The target was an Lrp/AsnC ligand binding domain-containing protein from a Candidatus Bathyarchaeota archaeon.

Target sequence: MTIAYILINVESGSEADVSRALRGISEVKEVYGLYGLYDLIAKIEVDSVSTVRDVVSSKMRALKGVRSTLTMIVVE

Starting antibody Fv, with heavy (HC) and light (LC) chains each numbered sequentially: VH: EVKLVESGGDLVKPGGSLKLSCAASGFTFSDYWMSWVRQTPDKRLEWVATIFESGSTKYYPDSVKGRFTISRDNAKNTLYLQMSSLKSEDTAMYYCARENRESSWSFGYWGQGTTVTVSS VL: DIELTQSPSSLTVTAGEKVTMSCKSSQSDPDDDYPYIYLTWYQQKPGQPPKLLIYWADDRYSGVPDRFTGSGSGRDFTLTISSVQAEDLAVYYCQNGFDGRITFGAGTKLELK

Computed backbone of the complex, before any changes:
Amino acid sequence: MTIAYILINVESGSEADVSRALRGISEVKEVYGLYGLYDLIAKIEVDSVSTVRDVVSSKMRALKGVRSTLTMIVVE
Amino acid sequence: EVKLVESGGDLVKPGGSLKLSCAASGFTFSDYWMSWVRQTPDKRLEWVATIFESGSTKYYPDSVKGRFTISRDNAKNTLYLQMSSLKSEDTAMYYCARENRESSWSFGYWGQGTTVTVSS
Amino acid sequence: DIELTQSPSSLTVTAGEKVTMSCKSSQSDPDDDYPYIYLTWYQQKPGQPPKLLIYWADDRYSGVPDRFTGSGSGRDFTLTISSVQAEDLAVYYCQNGFDGRITFGAGTKLELK
Repeated sequence: MTIAYILINVESGSEADVSRALRGISEVKEVYGLYGLYDLIAKIEVDSVSTVRDVVSSKMRALKGVRSTLTMIVVE
Repeated sequence: EVKLVESGGDLVKPGGSLKLSCAASGFTFSDYWMSWVRQTPDKRLEWVATIFESGSTKYYPDSVKGRFTISRDNAKNTLYLQMSSLKSEDTAMYYCARENRESSWSFGYWGQGTTVTVSS
Repeated sequence: DIELTQSPSSLTVTAGEKVTMSCKSSQSDPDDDYPYIYLTWYQQKPGQPPKLLIYWADDRYSGVPDRFTGSGSGRDFTLTISSVQAEDLAVYYCQNGFDGRITFGAGTKLELK
């Protein structure tokens, strides 16, 4: 099992809509709002590192209002 | 110019097997997730399968899960659908479809389709 | 499961008229937090595969004429053609799609005359 945290920046005013969409993704376990350089953080749990990349590229970056993502894979 | 060409449709008996192919050109195939969508004789559209860029992540509706396997060969720019335990309700035109990059659960490009007929 | 109900099932209009068609979403669990904005419209002309018109409820796909407008919110969505052209003769399908949950409506057939 692979755990990753995804930092997400969104278009102005999109935080609530993006947060709702993120919570609808089956691999996403937790979503929190942030103050600082990023707007949201999402925790995902998946089978492999390649699945992390699939979820980020195909499910997260394709959401309306997402500007950018940064992936942090848990190593321990 | 994006081009998707399906092949392998045929007449088969119930319980039979068939493998469909889709030859892709005009884009970097390995950068896109691909899908199969079918249109039944009554003109209803039904999503059949999706495979992500690497080929490791696949999605199916309950109606075909366990019977159909989507796969891809990124070196050959080819998408596949292996169908087994075919039923009469699998009779349809099968389209190869590429994602719309801006909304990934919508289909931006479609092939011309290949016809599968399942009859006893 | 998401159901999509399109209405009317068919329309007959004169070229140049405004046409409006409806797509309504429902699901078996009304408390499910589904992001219905991921609503797509397709056009299928006779003998052709479907073509993408509108995604995210109201964004026109590349090359789609300005006369096609998507709108709606919540579970109720509308495709409007402001001045129907002869080449708009087709069946129009709506689609919800999110996280491997993909459903098509049954279609609205547009006829001229």

All structures here were predicted, and every verdict on binding was computed from them rather than measured.

The first candidate, HC Phe52Lys, appeared to impair predicted binding severely. In CDR-H2, the phenylalanine had rested against target Asp54, Ser58 and Lys59, whereas the lysine variant could not be placed reliably. A flexible, charged chain was probably a poor substitute for the broad face of the ring.

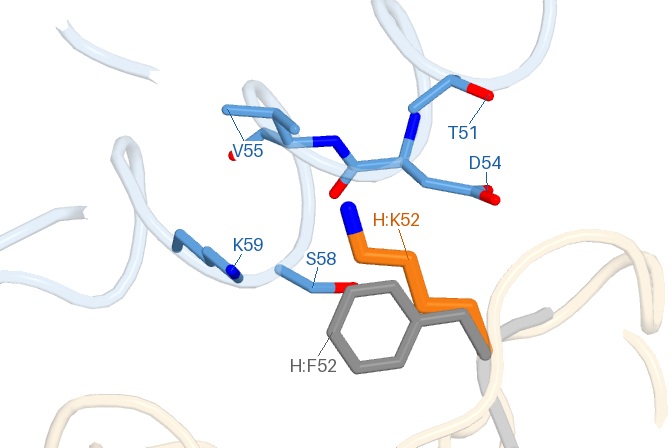
HC Phe52Lys laid onto the earlier pose near target Asp54, Ser58 and Lys59, with the old side chain gray, the new one orange and target residues blue. Only one of the repeated predictions is pictured each time, with dashes for its possible hydrogen bonds; the text goes by what most predictions agree on, which may be fewer bonds.

The binder was next changed by HC Ser104Pro, and a large predicted impairment followed. This CDR-H3 serine had only grazed target Ser58 and Ala62, too lightly to explain why the variant had no dependable pose. Proline restricts the backbone and removes its amide hydrogen, so it may have distorted the loop.

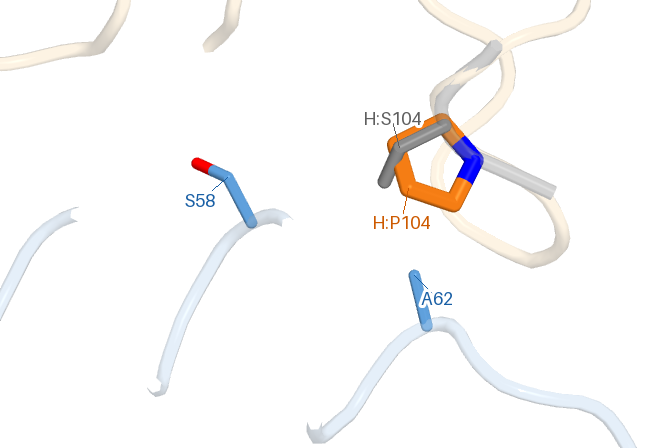
HC Ser104Pro laid onto the earlier pose, with target Ser58 and Ala62.

LC Asp99Tyr rendered the binder far less potent in the prediction. The CDR-L3 aspartate had lain against target Ile25, hydrogen-bonded to the Ser26 backbone and formed a salt bridge with Lys59. Tyrosine left the binding mode uncertain. It removed a negative charge close to target Glu27, but losing the salt bridge and adding bulk probably outweighed that relief.

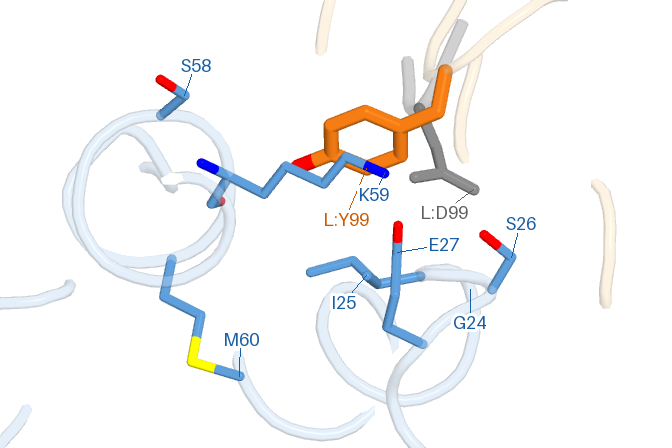
LC Asp99Tyr laid onto the earlier pose, with target Ile25, Ser26, Glu27 and Lys59.

HC Phe52Leu amounted to a major predicted setback. No reliable arrangement replaced the ring's contacts with target Asp54, Ser58 and Lys59. Leucine kept the position nonpolar, which suggested that hydrophobicity alone was insufficient.

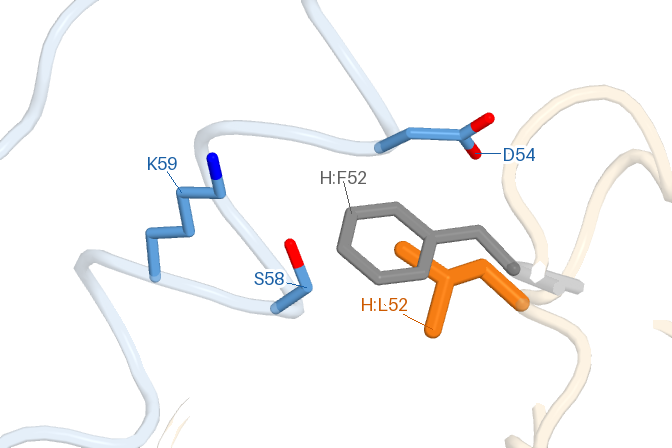
HC Phe52Leu with target Asp54, Ser58 and Lys59.

With HC Thr57Ile, the binder was predicted to hold the target much less firmly. The CDR-H2 threonine had both touched target Asp54 and hydrogen-bonded to it, and the variant's placement was doubtful. Isoleucine retained the branched shape but had no hydroxyl, which likely deprived the carboxylate of a partner.

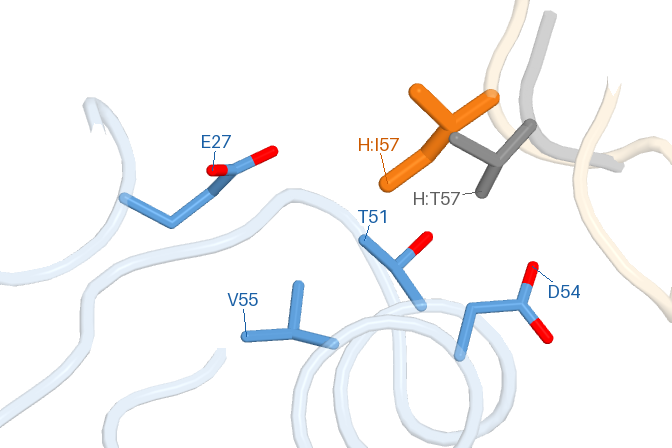
HC Thr57Ile with target Glu27, Thr51, Asp54 and Val55.

HC Tyr59Trp appeared to weaken modelled binding greatly. This CDR-H2 tyrosine had hydrogen-bonded to target Glu27 and Lys59 while lying along the lysine. Tryptophan yielded no trustworthy complex, perhaps because its larger double ring could not be accommodated.

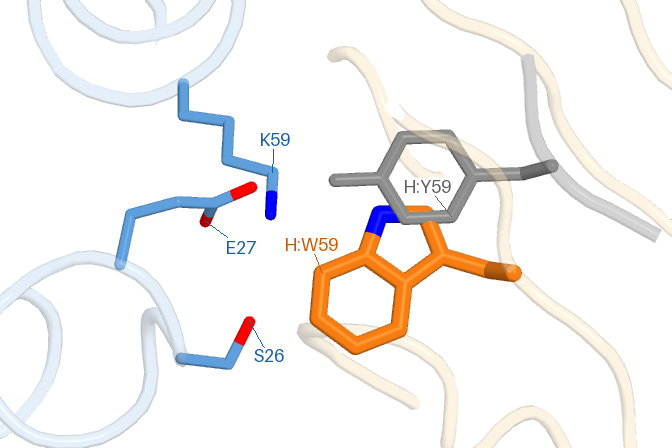
HC Tyr59Trp with target Ser26, Glu27 and Lys59.

The next edit was HC Phe52Ile, and the predicted consequence was a steep loss of binding. As with leucine, the ring's contacts with target Asp54, Ser58 and Lys59 gave way to an uncertain pose. A branched aliphatic group apparently could not cover this stretch of helix as a flat ring did.

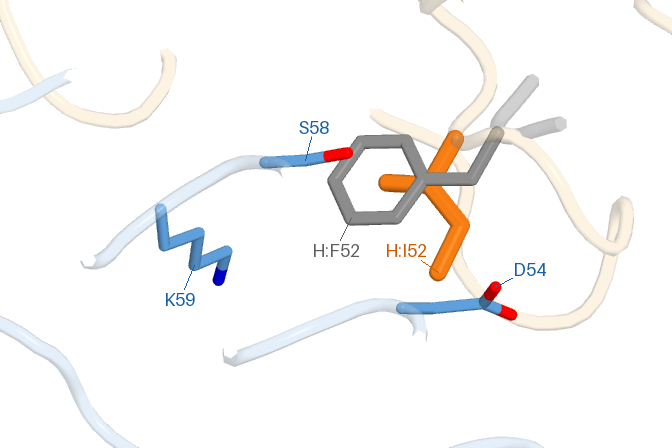
HC Phe52Ile with target Asp54, Ser58 and Lys59.

HC Glu53Ile made the binder more potent in the prediction. The CDR-H2 glutamate had hydrogen-bonded to target Ser58, but had also put a negative charge beside Asp54. Isoleucine instead nestled against Asp54 and hydrogen-bonded to it through the backbone, so relief of repulsion was a plausible source of the gain.

Elsewhere, HC Ser54 added a backbone hydrogen bond to target Asp54, and HC Ser104 settled against Ala62 and bonded to its backbone. The salt bridge from LC Asp33 to target Arg20 was lost, as was the bond from LC Arg101 to the Gly24 backbone. This candidate became the running best.

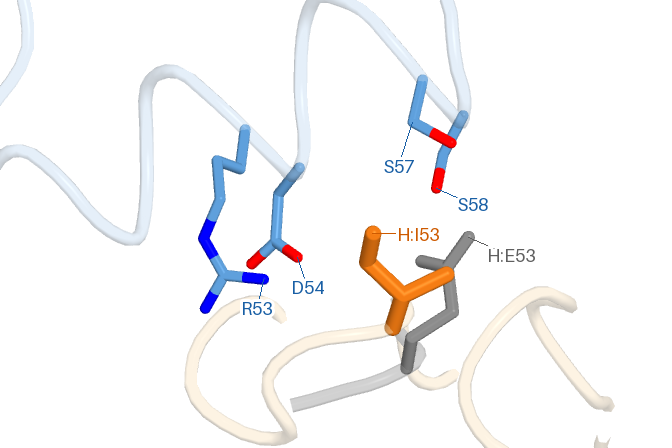
HC Glu53Ile with target Arg53, Asp54, Ser57 and Ser58.

HC Trp33Asn, added to that design, was a large predicted improvement. In CDR-H1, tryptophan had simply leaned on target Ser58, whereas asparagine hydrogen-bonded to it. The small amide probably suited the serine better and may have let neighboring loops settle differently.

HC Ser104 moved its hydrogen bond from the backbone of target Ala62 to that of Ser58, and LC Asp58 gained a salt bridge with target Lys64. HC Ile53 and HC Ser56 lost their hydrogen bonds to target Asp54. The running best now carried both HC Glu53Ile and HC Trp33Asn.

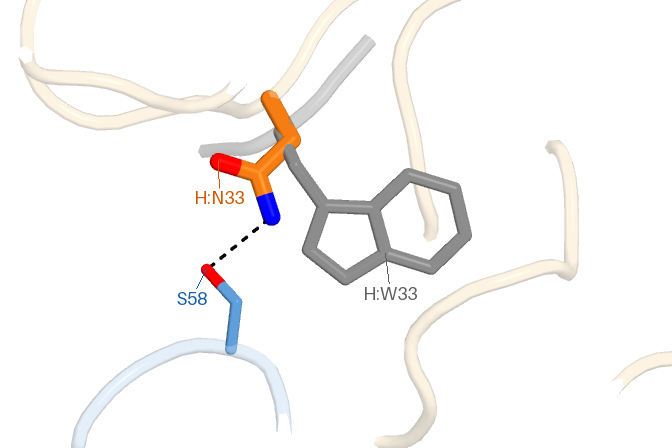
HC Trp33Asn with target Ser58.

With HC Ser56Leu, the binder was expected to hold the target about as firmly as the running best. The CDR-H2 serine had only brushed target Ser50, Thr51 and Asp54, and leucine likewise skimmed Ser50 and Asp54. The position seemed too peripheral for extra nonpolar surface to matter, and serine was kept.

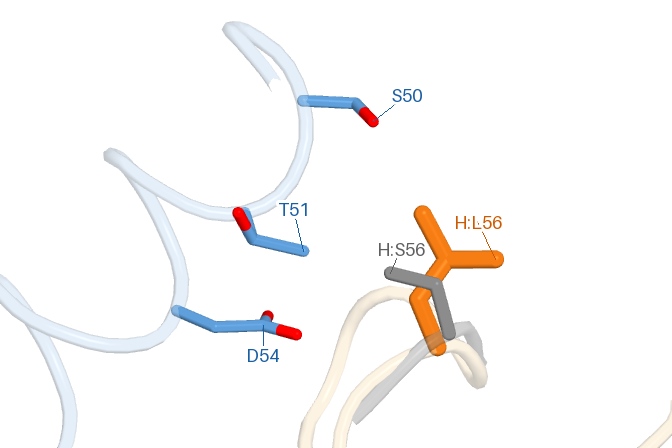
HC Ser56Leu with target Ser50, Thr51 and Asp54.

HC Phe52Gln appeared to reduce predicted binding sharply. Where the ring had covered target Asp54, Ser58 and Lys59, glutamine made only faint contact with Asp54 and Ser58. LC Phe98 also lost its contact with target Leu63. Charged, aliphatic and neutral polar replacements had now all fared badly, pointing to a need for the aromatic ring's shape.

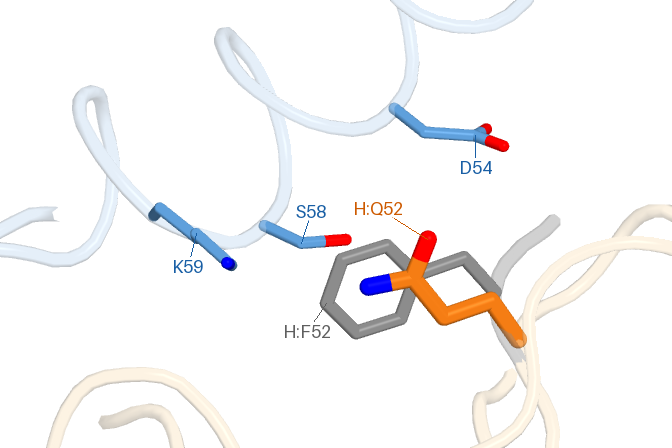
HC Phe52Gln with target Asp54, Ser58 and Lys59.

The binder was then changed by HC Tyr59Gln, and predicted binding was enhanced. In the running best, tyrosine had lain along target Lys59 and hydrogen-bonded to it, while glutamine scarcely reached it. HC Trp105 in CDR-H3 gained contact with target Leu63, and LC Phe98 drew away from Ile25 and Leu63.

The local contacts did not explain the gain. Taken with the tryptophan result, it suggested that less bulk here let the interface seat more favorably. The edit joined the previous two in the running best.

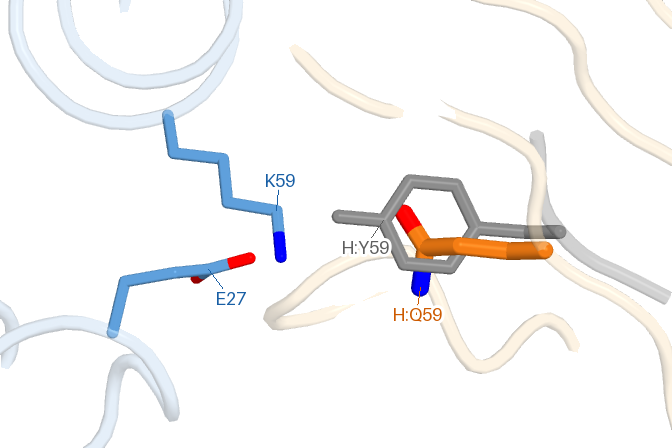
HC Tyr59Gln with target Glu27 and Lys59.

LC Tyr38Arg left the binder far less potent by prediction. The CDR-L1 tyrosine had pressed against target Leu63 and Lys64 and hydrogen-bonded to the Lys64 backbone. The arginine variant had no credible placement. It probably could not reproduce the ring and its precisely held hydroxyl, and it brought a positive charge near the lysine.

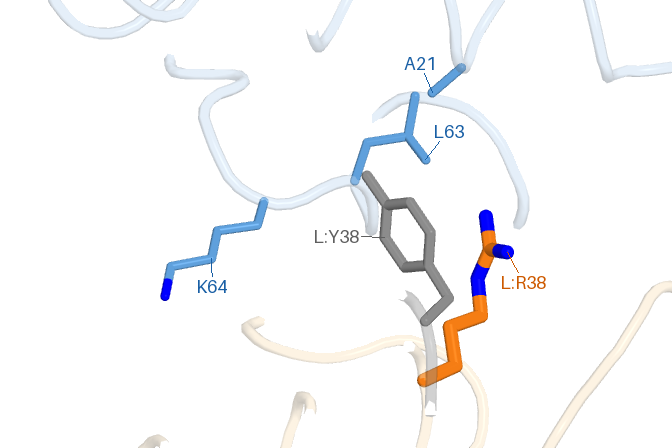
LC Tyr38Arg with target Ala21, Leu63 and Lys64.

LC Pro35Glu came out as a predicted setback. The CDR-L1 proline had sat against target Ala21, but glutamate made no lasting contact with the target. LC Tyr36 picked up Ala21, and LC Phe98 regained target Ile25 and Leu63, without making up the loss. Proline likely supplied both a small nonpolar surface and a useful constraint on the loop.

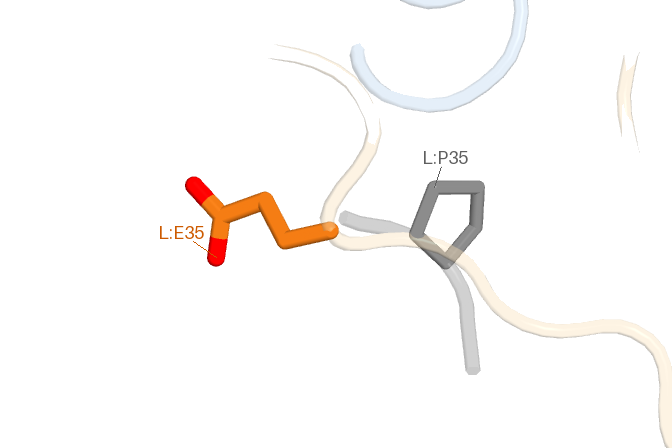
LC Pro35Glu, with the old binder laid onto the new pose and no target residue close enough to be drawn.

With LC Pro35Asp, the modelled binder held the target less firmly. The shorter acid also gave up proline's contact with target Ala21 and found no stable partner, even with Arg20 in the vicinity. LC Phe98 again recovered target Ile25 and Leu63. The agreement between the two acids suggested that a carboxylate could not replace proline's fit, whatever its reach.

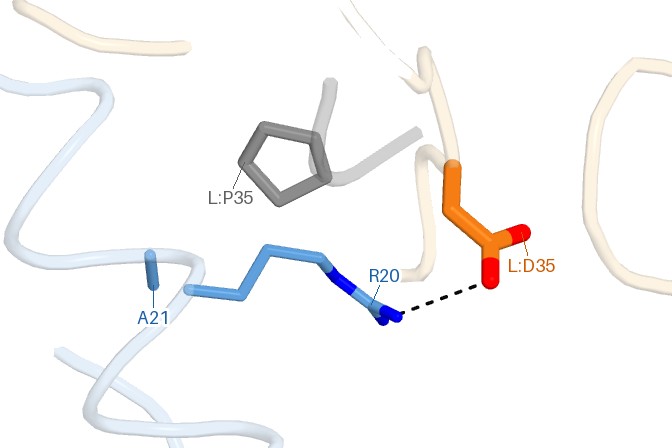
LC Pro35Asp with target Arg20 and Ala21.

LC Tyr38Phe appeared to impair predicted binding heavily. Phenylalanine stayed against target Leu63 but lost both the side-on contact with Lys64 and the hydrogen bond to its backbone, while LC Phe98 regained target Ile25. Since the edit removed only the hydroxyl, that group was probably what anchored the ring at Lys64.

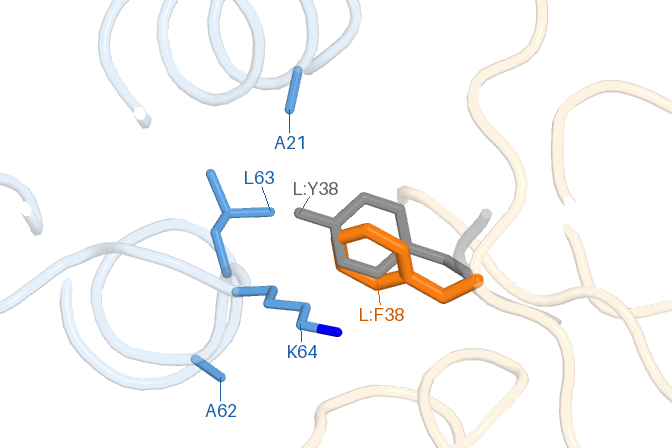
LC Tyr38Phe with target Ala21, Ala62, Leu63 and Lys64.

The best design overall combined HC Trp33Asn, HC Glu53Ile and HC Tyr59Gln with an unchanged LC. It was predicted to bind far better than the starting design, and its interface was modelled with confidence.

Final sequence: VH: EVKLVESGGDLVKPGGSLKLSCAASGFTFSDYNMSWVRQTPDKRLEWVATIFISGSTKQYPDSVKGRFTISRDNAKNTLYLQMSSLKSEDTAMYYCARENRESSWSFGYWGQGTTVTVSS VL: DIELTQSPSSLTVTAGEKVTMSCKSSQSDPDDDYPYIYLTWYQQKPGQPPKLLIYWADDRYSGVPDRFTGSGSGRDFTLTISSVQAEDLAVYYCQNGFDGRITFGAGTKLELK

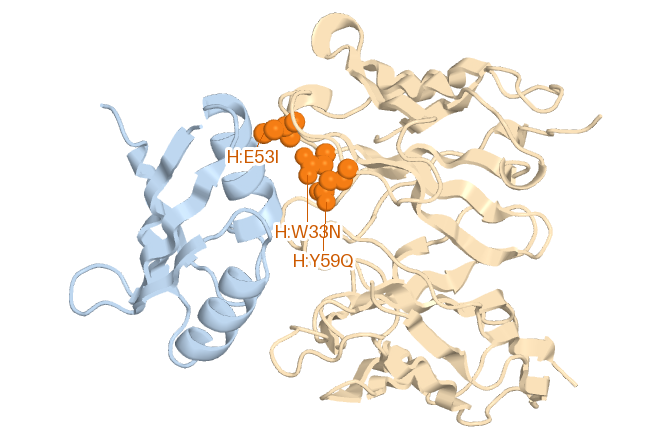
The whole final complex, with the target pale blue, the binder pale orange and the side chains that differ from the start as orange spheres.

Along the target helix bearing Asp54, Ser58 and Lys59, the predictions favored an aromatic ring at HC Phe52 surrounded by small hydrogen-bonding groups. HC Ser54 and HC Thr57 served Asp54, while HC Asn33 and HC Ser104 served Ser58. Uncharged isoleucine was preferred to glutamate at HC position 53, and glutamine to either aromatic tried at HC position 59. HC position 56 tolerated leucine, although its serine bonded to target Ser50 in the final model.

Around the target loops, the predictions favored keeping the hydroxyl of LC Tyr38 for the Lys64 backbone and the acid of LC Asp99 for Lys59 and Ser26. LC Pro35 gave a compact nonpolar contact with target Ala21. The final model also placed LC Trp56 and LC Asp58 at target Lys64, HC Trp105 at Lys59 and Leu63, and LC Phe98 at Ala21 and Gly24, though these positions were never edited.

The predictions argued against an acid at HC position 53 beside target Asp54, acids at LC position 35, large rings at HC positions 33 and 59, and proline at HC position 104. They also disfavored giving up the ring of HC Phe52, the carboxylate of LC Asp99, or the hydroxyls of HC Thr57 and LC Tyr38.